# Mutating a nanobody against a Collinsella LytTR-type protein

The target is an HTH LytTR-type domain-containing protein from Collinsella.

Target sequence: MAQKHLTVQSGNALICLPLESIRYLESRRHYLIVHARCGTFRIRGKISEYAERLVCAGFVRTHRCYLVRIASDVKIRTVEVELADGTRIPVGRSYRETLLQVNS

Starting nanobody, numbered sequentially along the chain: QVQLQESGGGLVQAGGSLRLSCAASGNSVAQNNMGWYRQAPGKEREFVAAILILGITQYADSVKGRFTISRDNAKNTVYLQMNSLKPEDTAVYYCASGGLDYWGQGTQVTVSS

Here is the predicted structure of the unmutated complex.
């Protein structure tokens, strides 16, 4: 089932984050951090599960700890992805082949 | 209004091949992420393959090396080439457009031993 939004809880409020506003997800020991334009949010779940659910929204696993939305303004390099705002996200060795298909 | 129409499913013997097609209207397959999902009886719908706007392809581990996703921008169509089919690949296959409420109605693939 396709998703346009990711619902996150912030205090007592539910916030529907448009997927296009999410820059990347970061895995921590017990939760994921959602890095969006409007701020950061914690959610539950496995990064691998989100990678499968969000692939059609343009999210690509770059590292065992990172799931990055690849938009047209993202720079893909050998060891990192640079986002439009200058943020640099690491690319793990096992993830490089998938990302480098863009250039080959 | 976006519409997705799958075709190409059918009955095939194990080891055989099928090519699924997803004809899109109302959007551009070149400008949207596109994907294939499948659902077998009694199982949750699972990811199969995707092709993203920058040409990045991704595959479920269970189909890597056997399935290839591609698109033809002139025909506004996405394909899933399925080789070396196994009975485990039996499912209804759905085309999806990324970021989306849009899914096709599905096409049945049945792989007999």
């Amino acid at each position: 089932m396709a998703q346009k939004h990711l619902t996150v809880q912030s205090g007592n409020a539910l916030i529907c984050l448009p997927l296009e506003s999410i820059r990347y997800l970061e895995s921590r020991r017990h939760y994921l951090i959602v890095h969006a334009r409007c701020g950061t949010f914690r959610i539950r779940g496995k990064i691998s599960e989100y990678a499968e659910r969000l692939v059609c929204a343009g999210f690509v696993r770059t590292h065992r700890c990172y799931l990055v939305r690849i938009a047209s303004d993202v720079k893909i390099r050998t060891v990192e992805v640079e986002l439009a705002d200058g943020t640099r996200i690491p690319v793990g060795r096992s993830y490089r082949e998938t990302l480098l298909q863009v250039n080959s | 209004q976006v519409q997705l129409q799958e075709s190409g499913g059918g009955l095939v013997q194990a080891g055989g091949s099928l090519r699924l097609s997803c004809a899109a209207s109302g959007n551009s397959v070149a400008q949207n992420n596109m994907g294939w999902y499948r659902q077998a009886p009694g199982k949750e719908r699972e990811f199969v393959a995707a092709i993203l706007i920058l040409g990045i392809t991704q595959y479920a581990d269970s189909v890597k090396g056997r399935f290839t996703i591609s698109r033809d921008n002139a025909k506004n169509t996405v394909y899933l080439q399925m080789n070396s089919l196994k009975p485990e690949d039996t499912a209804v296959y759905y085309c999806a457009s990324g970021g989306l409420d849009y899914w096709g109605q599905g096409t049945q693939v049945t792989v007999s031993s």

Nothing here is measured in a lab: every structure is computed, and every effect is a prediction.

## Round 1: L54E and L100N

Per the model, L54E and L100N move binding neither up nor down. In CDR2, E54 keeps the leucine's contact with target I70 but loses V102. In CDR3, L100 only grazes the target's N-terminus, and N100 finds no steady partner. Both positions seem tolerant at this stage, and the starting design remains the running best.

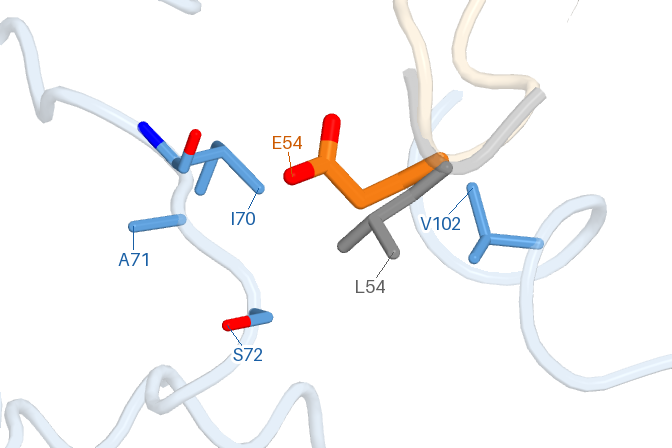
L54E near target I70 and V102, with the old side chain gray, the new one orange and target residues blue. In every panel, a dashed line is a polar contact in that particular model; only those that persist from model to model count as bonds in the text.

## Round 2: N33F, G35Y and G98D

As a result of N33F, G35Y and G98D, much predicted affinity is lost. N33, in CDR1, hydrogen-bonds to the backbone of target C56, which both glycines also brush. The variant cannot be placed reliably, but phenylalanine cannot make that bond, and the larger side chains may crowd the site.

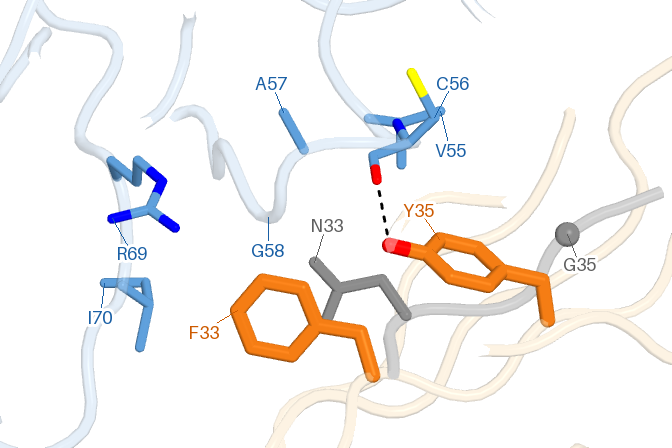
N33F and G35Y beside target C56, A57 and G58.

## Round 3: G35I and D101W

With G35I and D101W, predicted binding weakens. G35 gains bulk near target C56, and CDR3's D101 gives up an acid lying against target K4. Either could hurt, and the modelled complex is too uncertain to say which.

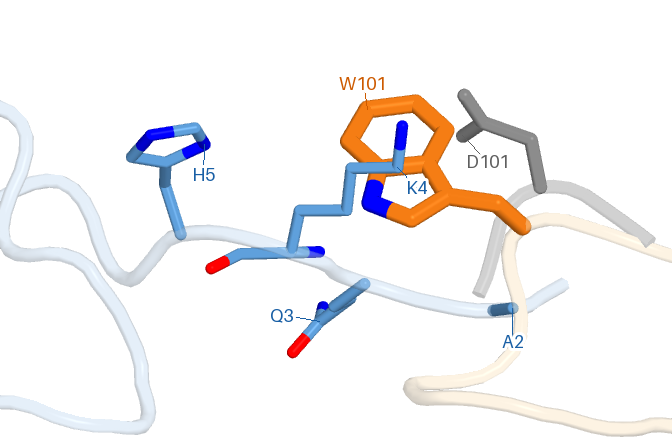
D101W near target Q3 and K4, overlaid on the earlier design's pose.

## Round 4: N33D and L54N

Put simply, N33D and L54N make this binder stick less tightly in the model. No dependable arrangement emerges. Aspartate lacks the donor group asparagine can offer the target's C56 backbone, while N54 brings less hydrophobic surface to target I70 and V102.

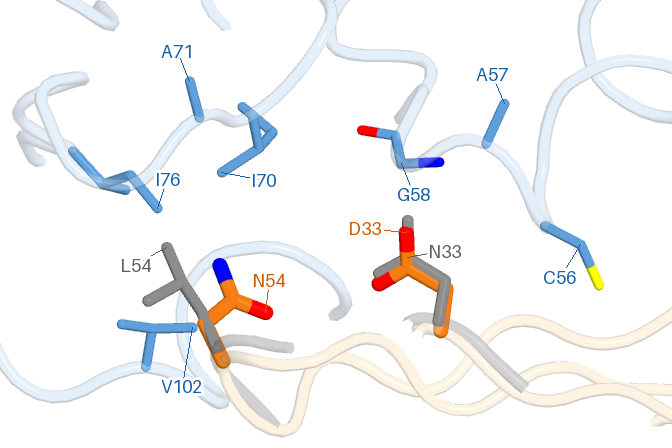
N33D and L54N with target C56, I70 and V102.

## Round 5: I56V and Q58R

As far as predicted binding goes, I56V and Q58R are detrimental. These CDR2 positions cover target valines: I56 meets V60 and V102, and Q58 meets V55. The new geometry is uncertain, but a shorter side chain and an added charge may both suit this greasy surface poorly.

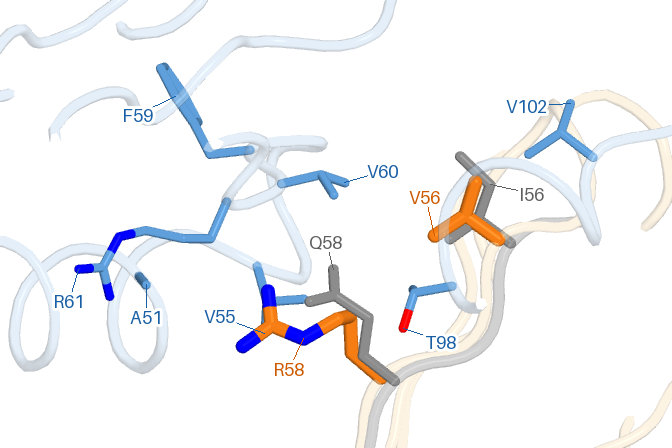
I56V and Q58R near target V55, V60 and V102.

## Round 6: N33P and G98L

Introduced into this binder, N33P and G98L are a large setback for predicted binding. Proline cannot reproduce N33's hydrogen bond to target C56, and leucine adds bulk nearby. Without a credible docked structure, these remain only possible causes.

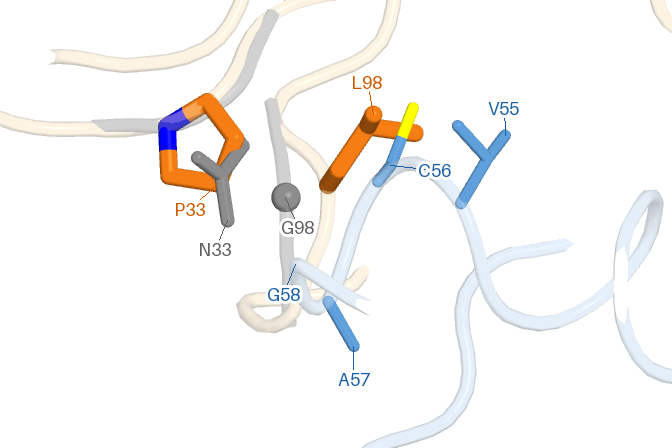
N33P and G98L by target C56 and A57, overlaid on the earlier design's pose.

## Round 7: N33H and G99K

Per the model, N33H and G99K move binding upward. H33 trades the hydrogen bond to target C56 for one to the backbone of target I70, and rests against target A57 and G58. K99 loses glycine's backbone bond to target C56 and gains no steady contact. Meanwhile, binder I53 and I56 reach target I70. Histidine looks the likelier contributor, though it is not tested alone. Both mutations enter the running best.

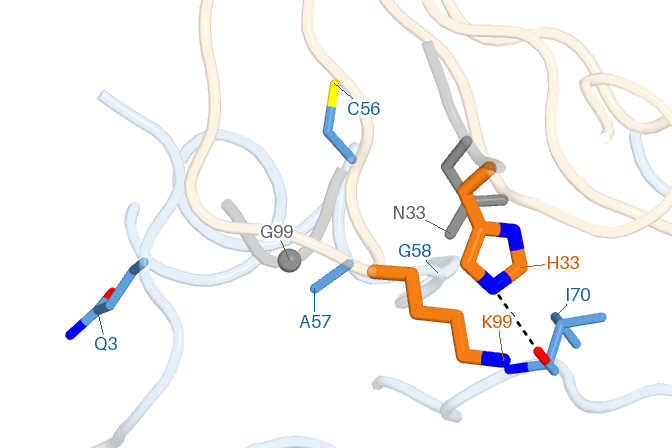
N33H and G99K with target C56, A57, G58 and I70.

## Round 8: H33F, A50M and D101E

As a result of H33F, A50M and D101E, computed affinity drops sharply, and the binder's placement becomes unreliable. Phenylalanine offers a ring but cannot hydrogen-bond to target I70. Methionine at CDR2 position 50, beside target V55 and C56, or the longer acid near target K4 could also be responsible.

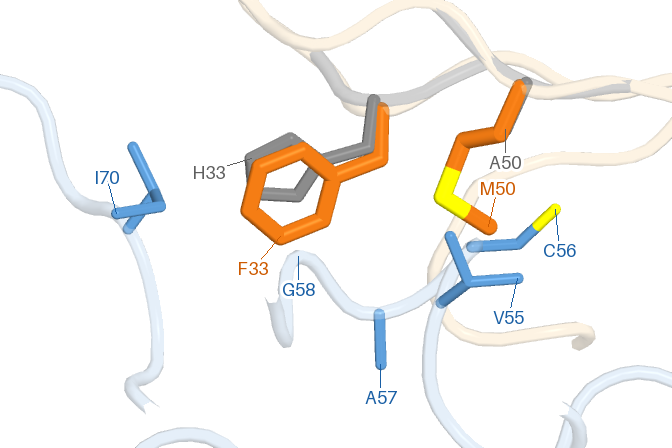
H33F and A50M near target V55, C56 and I70, overlaid on the earlier design's pose.

## Round 9: A50I, T57R and K99Y

With A50I, T57R and K99Y, predicted binding improves greatly. I50 sits against target V55 and C56, which alanine hardly reaches. In CDR2, R57 hydrogen-bonds to target Q101 as threonine did. Y99 lies against target K4 and A57, where lysine had no lasting partner. Better filling at 50 and 99 plausibly explains the gain, although the effects cannot be separated. All three are carried forward.

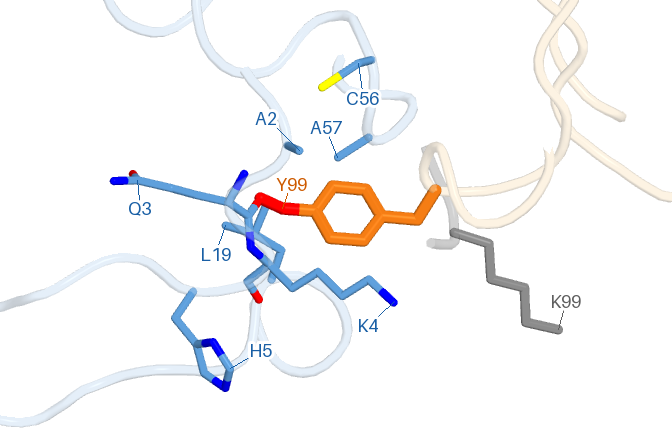
K99Y among target Q3, K4, L19 and A57.

## Round 10: L54A, R57G and L100F

Put simply, L54A, R57G and L100F make the modelled binder stick far less tightly. A54 only skims the hydrophobic patch around target I70 and I76, and G57 loses the bond to target Q101. F100 keeps leucine's partners, target A2 and C56, so suspicion falls on the two CDR2 truncations.

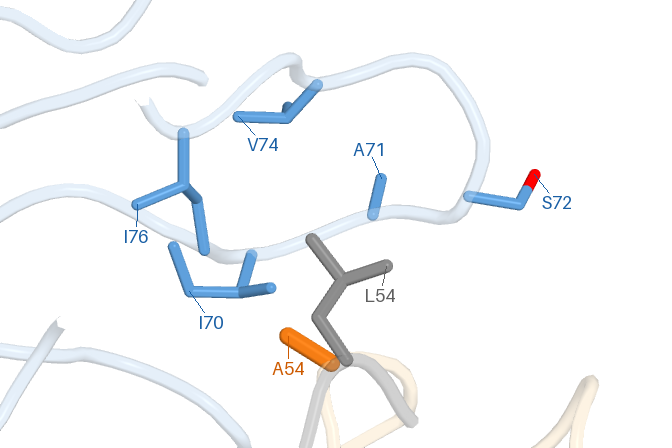
L54A facing target I70, V74 and I76.

## Round 11: I56R and Y99F

As far as predicted binding goes, I56R and Y99F are strongly detrimental. I56 lies among target V60, I70, I76 and L99, a likely poor home for a charge. F99 removes just the hydroxyl from the ring beside target K4 and A57. The complex is too poorly defined to apportion blame.

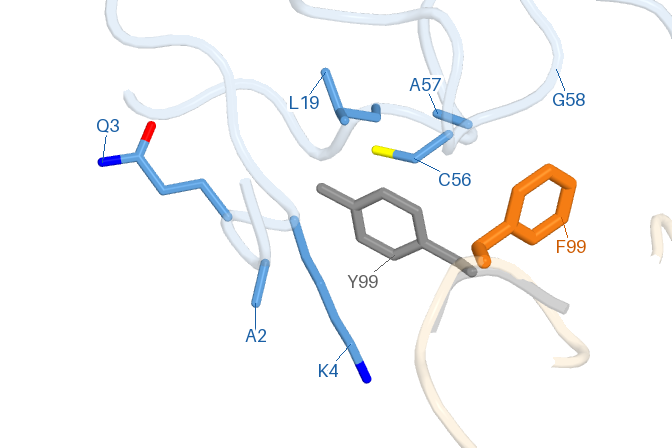
Y99F near target K4, L19 and A57, overlaid on the earlier design's pose.

## Round 12: L54N and Q58L

Introduced into this binder, L54N and Q58L are a predicted improvement. L58 gives up glutamine's hydrogen bond to the backbone of target F59 but still covers target V55 and V60, probably a better match for a nonpolar side chain. N54 touches target I70 and V102, and binder R57 adds a bond to target S104. L54N also features in round 4's loss, so its partner mutation or the background evidently matters. This pair joins the running best.

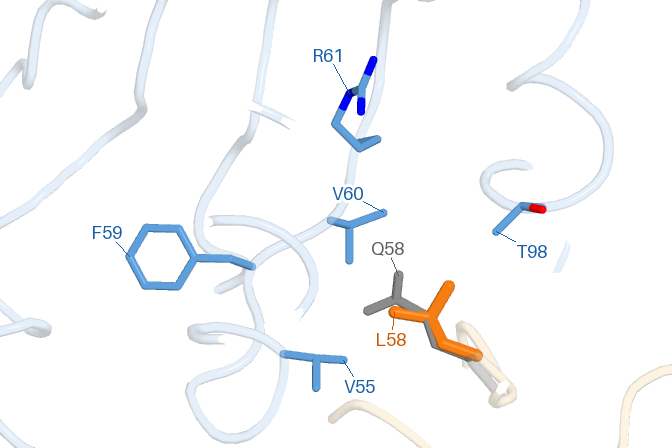
Q58L against target V55, F59 and V60.

## Round 13: L58K and G98S

Per the model, L58K and G98S move binding steeply downward. K58 keeps target V55 but loses V60, and neighbouring R57 loses its bonds to target Q101. S98 brushes target C56 much as glycine does. A charge on the valine patch may be unsettling CDR2.

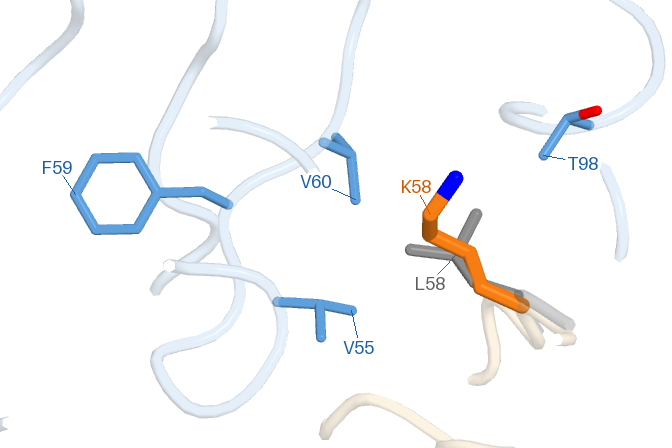
L58K beside target V55 and V60.

## Round 14: I50T and L100A

As a result of I50T and L100A, a great deal of predicted affinity is lost. Both smaller side chains let go of target C56, and T50 scarcely reaches target V55. Losing this hydrophobic cover is the likely cost.

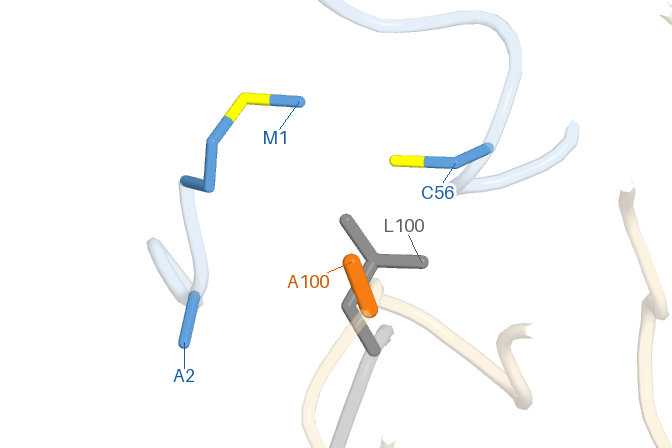
L100A near target A2 and C56.

## Round 15: I50Q, G55E and D101W

With I50Q, G55E and D101W, predicted binding weakens severely, leaving no trustworthy structure. Q50 is polar where isoleucine meets target V55 and C56, and CDR2's G55 gains a charge near target Q101. Tryptophan cannot keep the salt bridge binder D101 now makes with target K4.

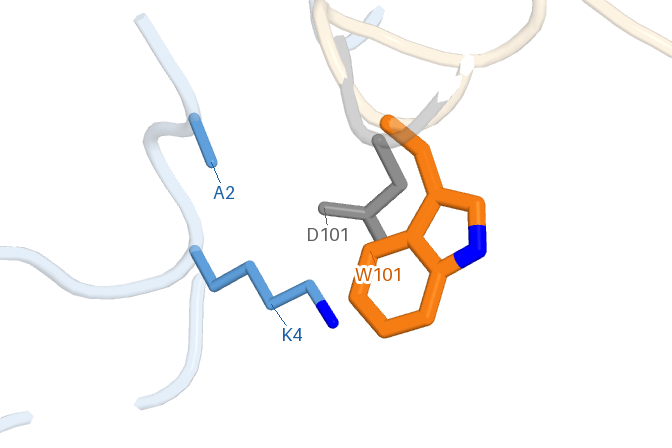
D101W by target A2 and K4, overlaid on the earlier design's pose.

## Round 16: I50T and N54K

Put simply, I50T and N54K make this binder stick much less tightly in the prediction. K54 finds new backbone hydrogen bonds to target S72 and V74, but T50 again withdraws from target V55 and C56, and H33 loses its bond to target I70. Two large losses sharing I50T point toward that mutation without isolating it.

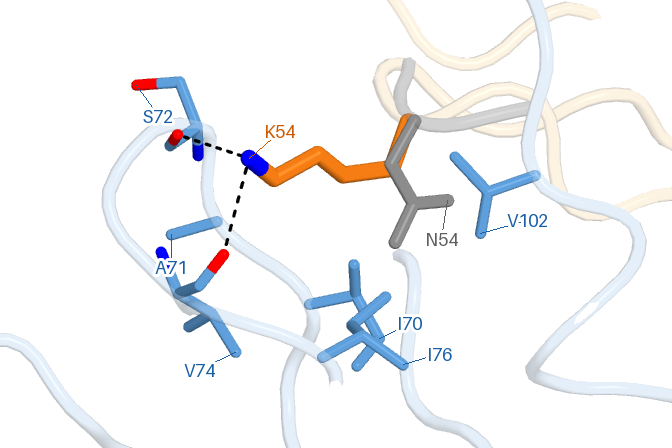
N54K with target I70, S72, V74 and I76.

## Round 17: L52Y and L100V

As far as modelled binding goes, L52Y and L100V are highly detrimental. In CDR2, L52 lies on target G58 and I70. Tyrosine leaves I70 and bonds to the backbone of target V55 and F59, while H33 loses its own bond to target I70. V100 exchanges target C56 for A2. The new bonds apparently do not repay the disturbed fit.

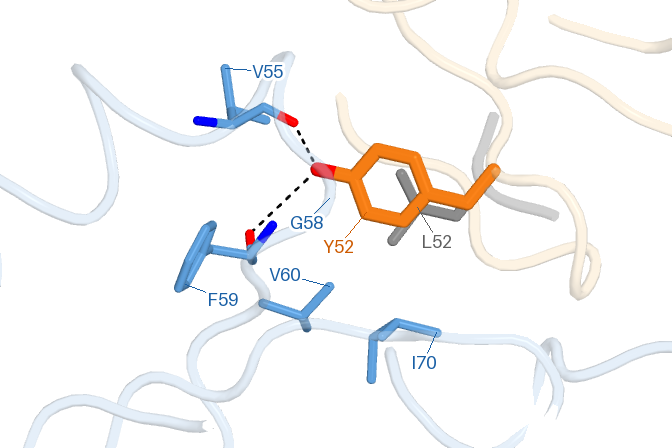
L52Y among target V55, G58, F59 and I70.

## Round 18: L52M and Y99Q

Introduced into this binder, L52M and Y99Q are a major predicted setback. M52 keeps leucine's contacts and adds target V60. Q99 retains target A57 but loses K4, L19 and the backbone bond to Q3, making the missing ring the likelier cause.

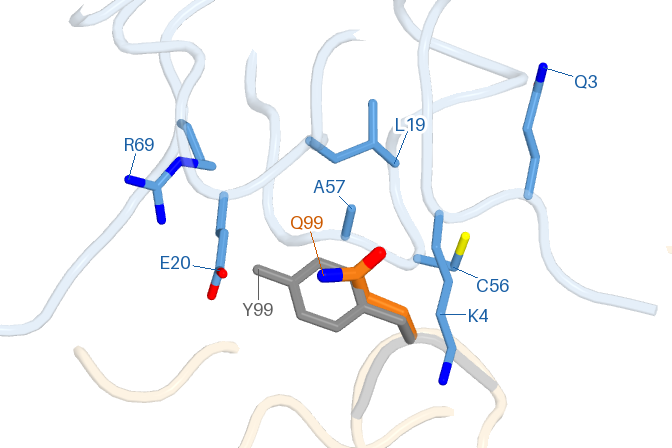
Y99Q near target Q3, K4, L19 and A57.

## Round 19: N54F, L58K and G98R

Per the model, N54F, L58K and G98R move binding far downward. F54 adds bulk by target I70 and V102, K58 again brings charge to target V55 and V60, and R98 replaces a glycine close to target C56. The prediction settles on no clear arrangement, so the cause stays open.

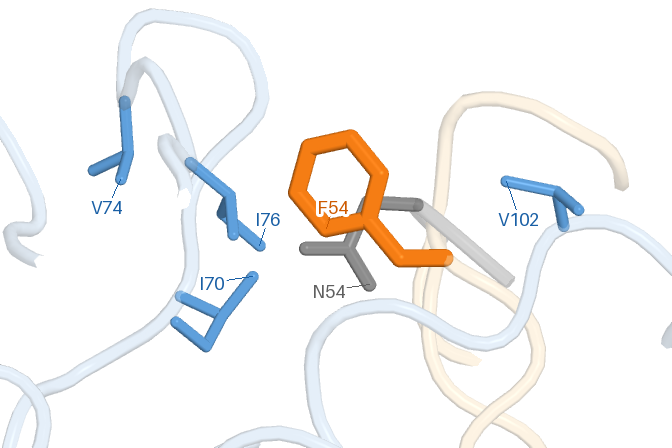
N54F facing target I70, I76 and V102.

## What this target wants

The best design overall comes from round 12 and carries N33H, A50I, L54N, T57R, Q58L and G99Y. It is predicted to bind far better than the start, with a confidently modelled interface.

Final sequence: QVQLQESGGGLVQAGGSLRLSCAASGNSVAQNHMGWYRQAPGKEREFVAIILINGIRLYADSVKGRFTISRDNAKNTVYLQMNSLKPEDTAVYYCASGYLDYWGQGTQVTVSS

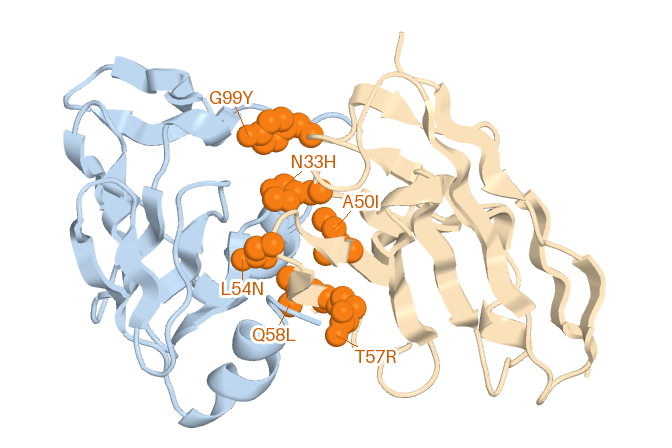
The final complex, with the target pale blue, the binder pale orange and side chains that differ from the start as orange spheres.

Because mutations always come in groups, preferences at single positions are inferences. The predictions favor a hydrophobic core, with binder F47, I50, L52, L58 and L100 covering target V55, C56, G58, V60 and I70, and binder I56 against target L99 and V102.

Around that core, they favor histidine at binder position 33, bonding to the target's I70 backbone, and arginine at 57, bonding to target Q101 and S104. In CDR3 they favor tyrosine at 99, against target K4, L19 and A57, and aspartate at 101, paired with target K4. Position 54 can accommodate a polar residue.

The predictions argue against small or polar side chains at 50, positive charge at 56 or 58, and tyrosine at 52. Glycines 35 and 98 are best left alone, since every variant replacing either fares worse. Extra hydrogen bonds do not appear to make up for lost hydrophobic fit.